The surface that the binder covered on its target, a Holliday junction resolvase, was mostly helical, with acidic and hydrophobic side chains intermixed and a loop and strand along one edge. The binder was a nanobody of 122 residues, numbered here sequentially along its chain. All structures were computed, and every verdict on binding came from assessing those models, with nothing measured.

Target sequence: MGGKSSQQKGKRFEREVAKQINKKFETNVRRTPLSGGLNFKGDIICIDDNSIISEFSWECKNQEKLNIWKALQQSKNDAPARTMPVVVFRKNHSLDYIALELEDFLNIIKELEDLR

Starting nanobody: QVQLVESGGGLVQAGGSLRLSCAASGLDLRNYIMGWFRQAPGKEREFVAAIGFLGTTKYADSVKGRFTISRDNSKNTQYLQMNSLKPEDTAVYYCAAKDLRYATGFDDYDYWGQGTQVTVSS

A model of the two together, with the target as the first chain:
Amino acid sequence: MGGKSSQQKGKRFEREVAKQINKKFETNVRRTPLSGGLNFKGDIICIDDNSIISEFSWECKNQEKLNIWKALQQSKNDAPARTMPVVVFRKNHSLDYIALELEDFLNIIKELEDLR
Amino acid sequence: QVQLVESGGGLVQAGGSLRLSCAASGLDLRNYIMGWFRQAPGKEREFVAAIGFLGTTKYADSVKGRFTISRDNSKNTQYLQMNSLKPEDTAVYYCAAKDLRYATGFDDYDYWGQGTQVTVSS
Repeated sequence: MGGKSSQQKGKRFEREVAKQINKKFETNVRRTPLSGGLNFKGDIICIDDNSIISEFSWECKNQEKLNIWKALQQSKNDAPARTMPVVVFRKNHSLDYIALELEDFLNIIKELEDLR
Repeated sequence: QVQLVESGGGLVQAGGSLRLSCAASGLDLRNYIMGWFRQAPGKEREFVAAIGFLGTTKYADSVKGRFTISRDNSKNTQYLQMNSLKPEDTAVYYCAAKDLRYATGFDDYDYWGQGTQVTVSS
């Protein structure tokens, strides 16, 4: 499996994740553009500034041998201030999964508990 | 060091509108619920509205449909838009922040502003 094939597989996964988010939330999420003078980071971005999706920094990995520790560190390093870093990942013939810091997940649950 | 500064209070006629602002510094929004409380003379302080990091909102029954809480992350500021104001809305309004990492109760807020007076005349 060559490097170019793996890069194309990763880019396809990013588009699929963006499409899935847009379908569920009626948002305008897309793959992150090249940052010629803009400070965009993460694998996908939400153009809708007030969407709940924009509160997250999205890293996407489609790999048979994923180094989850490296992916989590990359997601944290790329996340803009005040966003919650997450890693969406898949391998061939698997479901899509998401990983994030436990404290961040507990804060999500606590917010829902307190404000529902 | 967390600091909360309210502004936007004042005198308004019944049926009018005001927008309160709360500028926050020294906090990471991922860890906080931001809220508004109010206290009228001789009454206990009561919950008005809250907004979480993810935009989840909650309102007291007495203000639902008239008040809207929102925030602007780029300015680290939350807002309370108060429409269709009534004389019973007259109170000192307090901005508050609850640290989700340590919170145990619904009304257990860790940081408080000094308050801003809202007065609604007949």

At the start, CDR2 lay against target I52, F56, I108 and E111. CDR1 reached target R82, M84 and D104, while CDR3 met target E103, N107, K110 and D114. Each trial was made on the working design, the best one up to that point.

Trial 1 combined R30Y, K58Y and R101D. The predicted hold on the target was far looser, and no reliable pose emerged. Binder R30 had formed a salt bridge with target D104, K58 had rested on target L115, and R101 on target E103. Removing three positive charges and adding a negative one probably suited this acidic surface poorly. The starting design stayed.

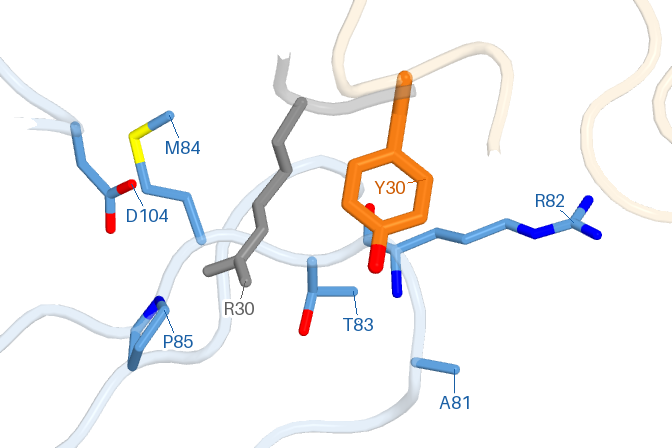
R30Y overlaid on the earlier design's pose near target R82, M84 and D104, with the old side chain gray, the new one orange and target residues blue. Here and below, any dashes link polar atoms that lie close in one sampled model; the discussion ignores those that don't recur across predictions.

In trial 2, the I33Y, L54N and T57Y variant lost heavily on predicted affinity and could not be placed with confidence. Binder I33 had lain against target D114 and L115, and T57 had grazed L115. Binder L54 had nestled among target I52, F56, I108 and E111, a largely hydrophobic site where polar asparagine plausibly fitted badly, though the added tyrosines may also have mattered. None was kept.

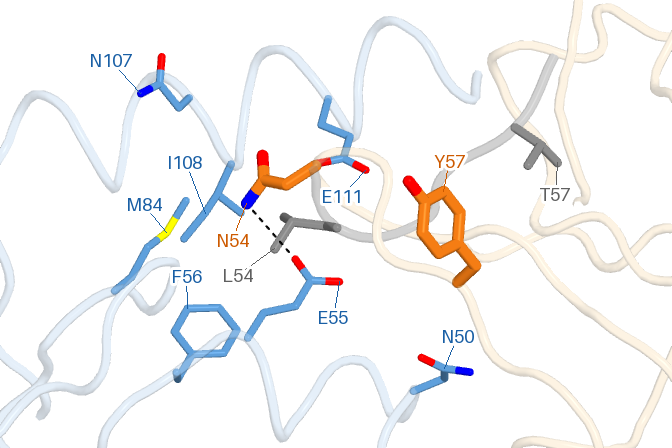
L54N and T57Y, with target E55, F56, I108 and E111 among the residues drawn.

Trial 3 brought N31Y, L54I and G55A, which together seemed to favor complex formation in the model. Binder I54 kept the leucine's contacts, including its backbone hydrogen bond to target E111, and also reached target L112. Y31 gave up a hydrogen bond to target N107 and only brushed it and D104, while A55, like the glycine, skimmed target E111. Fuller hydrophobic packing was a possible explanation, but no replacement was tested alone. All three entered the working design.

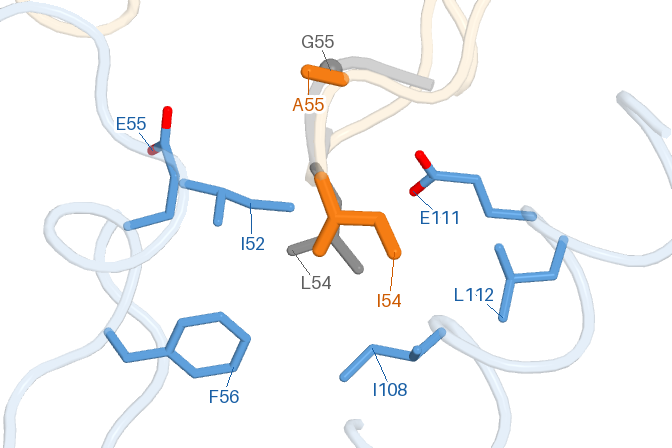
L54I and G55A beside target I52, F56, I108, E111 and L112.

Trial 4 looked at A50S alone, and the predicted call was sharply reduced binding, with no dependable pose. Binder A50 had made only glancing contact with target L115, too little to explain the result. A hydroxyl might have disturbed the nanobody's own packing at the base of CDR2. Alanine was retained.

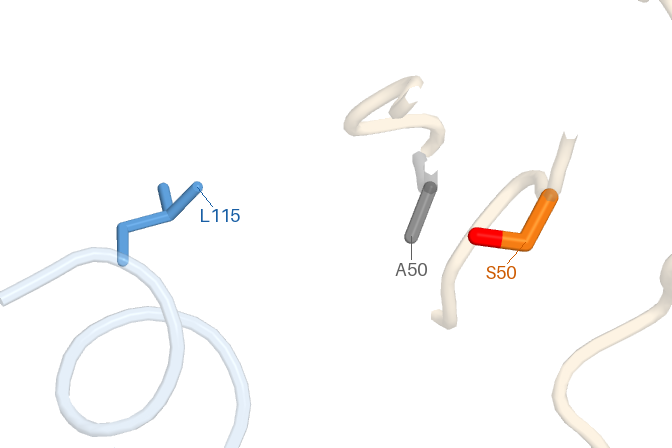
A50S next to target L115.

In trial 5, R30S, K98Y and L100H greatly weakened the modelled interaction and left the pose uncertain. Binder R30 had packed against target R82 and T83 and hydrogen-bonded to the T83 backbone. K98 had paired with target D114, and L100 had lain across target N107, K110 and E111. Serine lacks arginine's reach and tyrosine cannot form a salt bridge, so several supports were probably lost at once. The set was dropped.

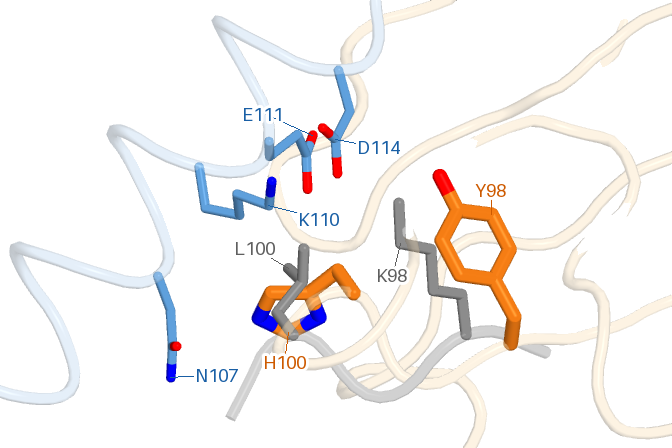
L100H and K98Y facing target N107, K110, E111 and D114.

The trial 6 variant, with I54K, T56Q and F106K, was predicted to be a much weaker binder and found no convincing pose. Lysine brought a charge to the position that had filled the target's hydrophobic site. Binder T56 had hydrogen-bonded to target E111 through both backbone and side chain while touching L112 and L115, an arrangement that longer glutamine might not reproduce. Binder F106 had only grazed target D114. The working design stood.

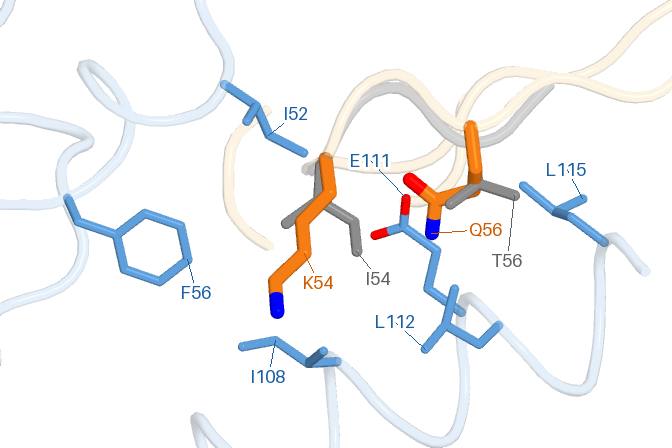
I54K and T56Q overlaid on the earlier design's pose, near target I52, F56, E111, L112 and L115.

Trial 7 made the replacements Y31N, I54L and Y102G. The computed hold was much looser, with no settled pose. The first two restored starting residues, exchanging the light touch of binder Y31 on target D104 and N107 and the snug fit of I54 for side chains that had previously supported a complex. Binder Y102 had no consistent target contact, so the contacts left the size of the loss unexplained, although glycine could have made CDR3 floppier. Nothing was carried forward.

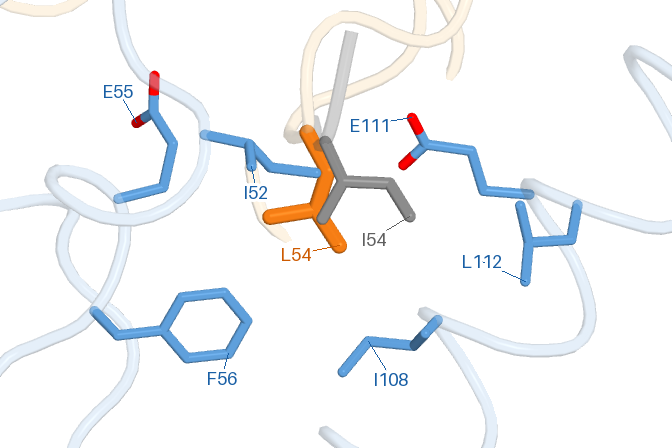
I54L among target I52, F56, I108, E111 and L112.

In trial 8, R30V, G52A and I54P lost by a wide margin on predicted affinity, and the model gave no trustworthy pose. Valine could not repeat the hydrogen bond from binder R30 to the target T83 backbone. Proline lacks an amide hydrogen and might have disrupted the backbone bond from binder position 54 to target E111. Binder G52 had sat just beside target E111 and L115, perhaps with no room for a methyl group. All three were discarded.

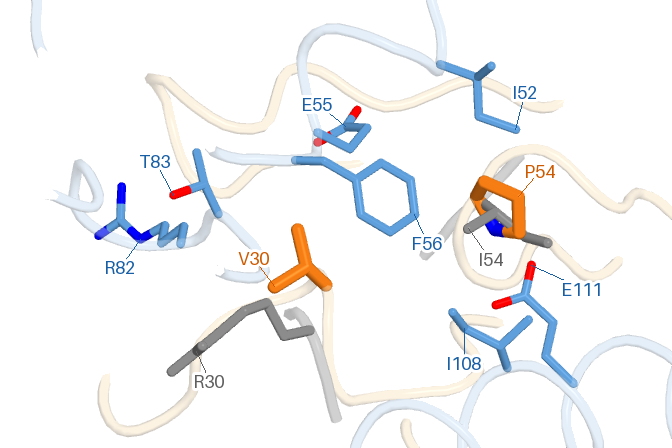
I54P and R30V overlaid on the earlier design's pose, with target I52, F56, R82, T83 and E111.

Trial 9 introduced I51G, R101K and F106L, which were predicted to disfavor complex formation. Binder R101 had packed against target E103, whereas lysine only brushed E103 and N107. Binder positions 51 and 106 kept their faint contacts with target L115 and D114, respectively. Keeping the charge at 101 may not have been enough, or glycine may have loosened the base of CDR2. The working design was unchanged.

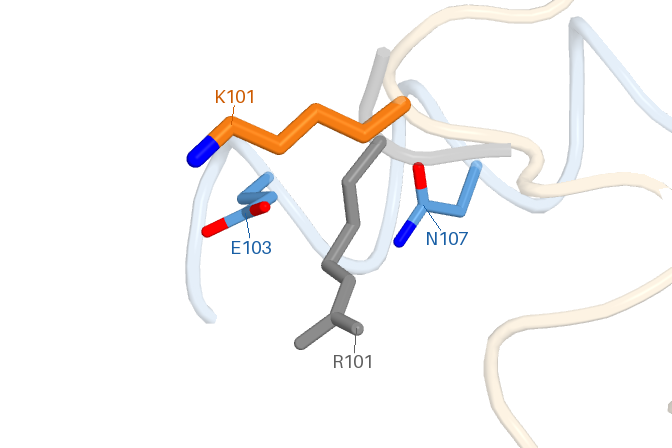
R101K near target E103 and N107.

Trial 10 examined L29P, and the predicted call was enhanced binding. Binder L29 had made no lasting target contact, but proline packed against R82 in the target's loop. Its ring may also have steadied CDR1 by restricting the backbone. As the only replacement, it could take the credit, and it joined the working design.

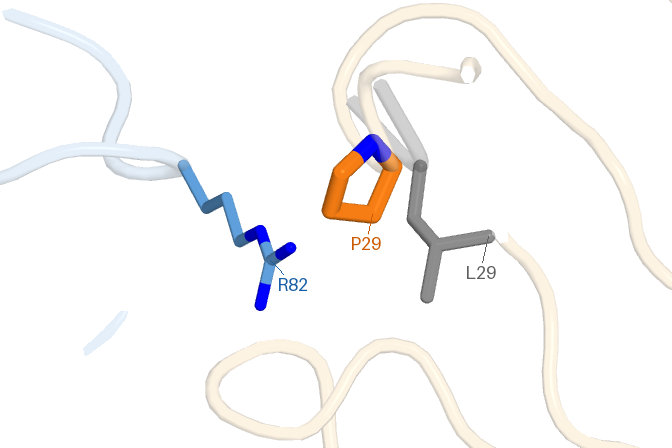
L29P beside target R82.

In trial 11, F106Y left the predicted strength of the interaction about the same. Binder F106 had skimmed target D114, and tyrosine packed against it more fully. The closer contact apparently added little, so phenylalanine stayed.

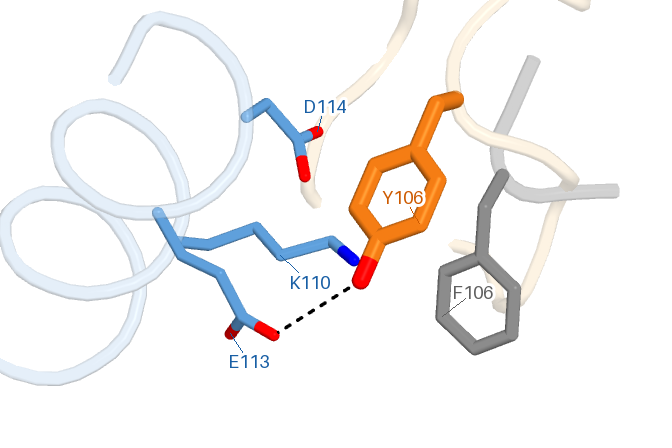
F106Y with target K110, E113 and D114.

The T104S variant of trial 12 was modelled as a roughly equivalent binder. Neither threonine nor serine at this CDR3 position made steady contact with the target, consistent with the lost methyl group mattering little. Threonine remained in the working design.

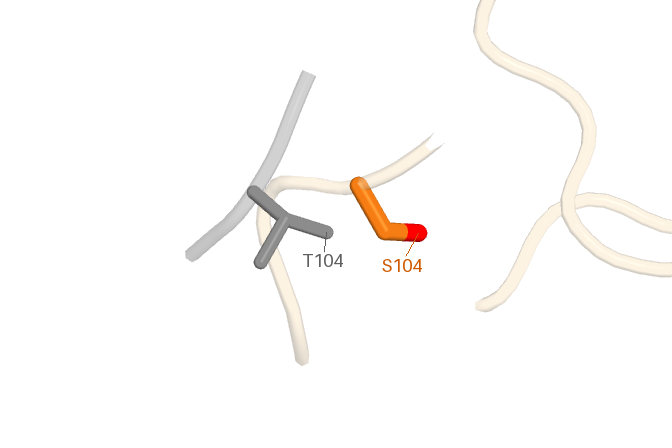
T104S, with no target residue close enough to be drawn.

Trial 13 combined F53Y, A55N and K98R, and the predicted hold was looser. Binder Y53 kept the phenylalanine's packing on target E55 and M84 and added hydrogen bonds to the backbone of target E55, R82 and M84. N55 lightly touched target I52 and E111. R98 preserved the salt bridge to target D114 but came close to the positive charge of target K110. That repulsion, or the cost of stripping water from the new polar groups, may have outweighed the added bonds. None was adopted.

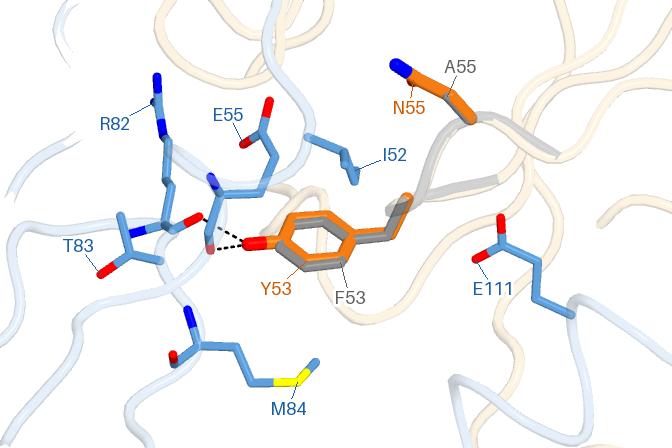
F53Y and A55N near target I52, E55, R82, M84 and E111.

In trial 14, R30K, G52E and R101G lost badly on computed affinity and yielded no credible pose. Lysine kept the charge of binder R30 but not the guanidinium group suited to bonding with the target T83 backbone. Glycine removed the side chain that had met target E103. Glutamate at binder position 52 put bulk and negative charge beside target E111, a likely source of strain. The working design stayed.

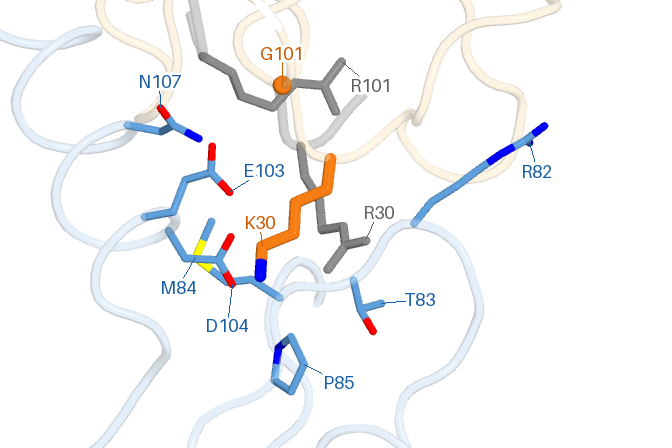
R30K and R101G overlaid on the earlier design's pose, near target R82, T83, E103 and D104.

Trial 15 brought D28E, T104S and G105R, which appeared to favor the modelled complex. Binder E28 grazed target T83 as well as R82, S104 brushed target K110, and R105 made no steady contact. Larger shifts came elsewhere. Binder R30 traded its packing on target R82 and T83 for a salt bridge with D104, F53 gained target T83, and L100 lost target E111. The gain may have come from this resettling. T104S alone had been neutral, which pointed to the other two or to the combination. All three were carried forward.

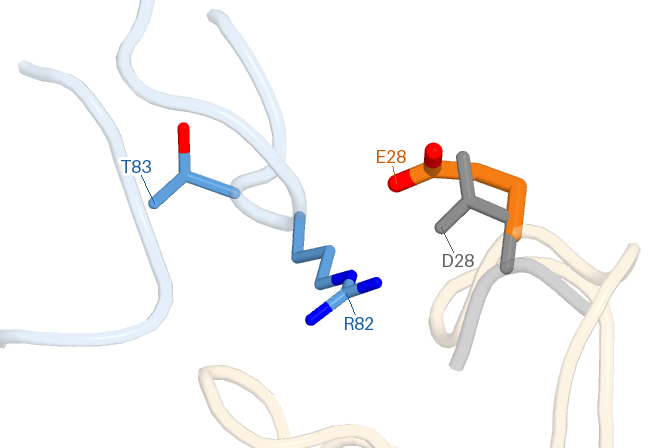
D28E beside target R82 and T83.

In trial 16, G52R, T57Y and K98H strongly weakened the predicted interaction, leaving no well-defined pose. Histidine, mostly uncharged, was unlikely to sustain the salt bridge from binder K98 to target D114, and tyrosine added bulk where T57 had skimmed target L115. Alanine, glutamate and arginine at binder position 52 had each now accompanied a large loss, suggesting a shortage of space, though none had been tried alone. The set was rejected.

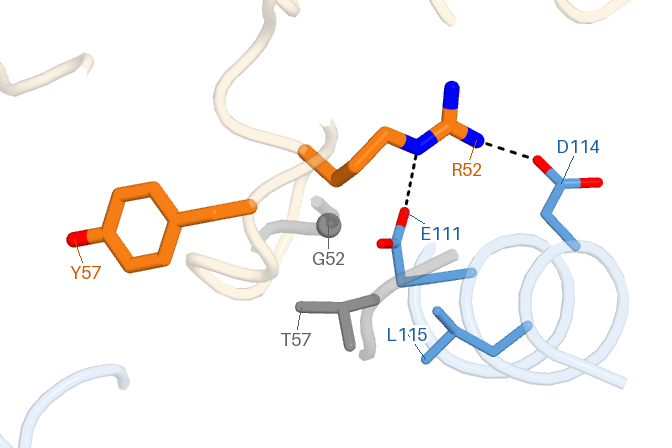
G52R and T57Y facing target E111, D114 and L115.

The trial 17 variant restored three starting residues through E28D, I54L and A55G, and was predicted to be a far weaker binder. Binder L54 gained target E55 and I108 but lost L112, G55 made a backbone hydrogen bond to target E111, and D28 no longer reached target T83. Binder R30 returned to target R82 and T83 and lost its bridge to D104, while F53 lost target T83 and I33 gained target D114. Losing the bridge and the L112 contact may have cost more than the new contacts repaid. The reversions were not kept.

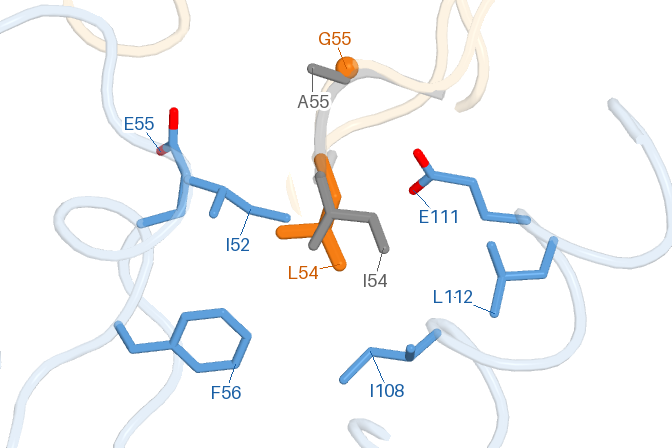
I54L and A55G among target I52, E55, F56, I108, E111 and L112.

The best design overall came from trial 15 and carried D28E, L29P, N31Y, L54I, G55A, T104S and G105R. It had a confidently modelled interface and was predicted to bind far better than the start.

Final nanobody: QVQLVESGGGLVQAGGSLRLSCAASGLEPRYYIMGWFRQAPGKEREFVAAIGFIATTKYADSVKGRFTISRDNSKNTQYLQMNSLKPEDTAVYYCAAKDLRYASRFDDYDYWGQGTQVTVSS

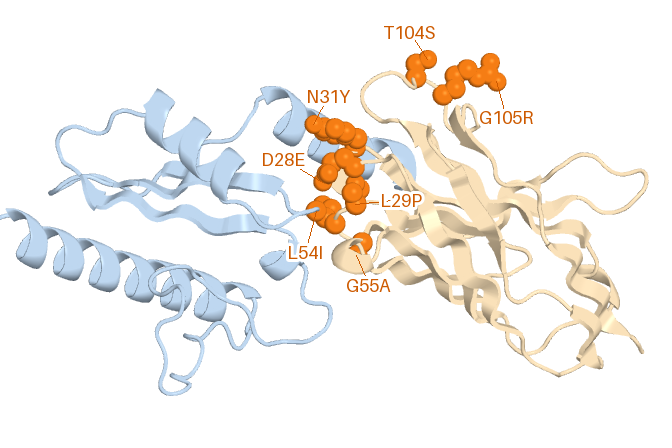
The whole final complex, with the target pale blue, the binder pale orange and side chains that differ from the start as orange spheres.

For this target, the predictions favored a hydrophobic CDR2 tip edged by positive charges. Binder I54 filled the site formed by target I52, F56 and L112, F53 covered target E55 and M84, and both joined T56 in hydrogen bonding to target E111. Binder I33 and K58 rested on target L115, and L100 on target N107 and K110. Around them, the models favored binder R30 for target D104, K98 for target D114, R101 for target E103, and P29 against target R82.

The predictions disfavored serine at binder position 50. They also went against variants with a polar residue or proline at 54, anything larger than glycine at 52, or substitutes for the basic residues at 30, 98 and 101, even ones that kept the charge, although those lessons rested on grouped replacements. Extra contacts or hydrogen bonds did not by themselves ensure better predicted binding.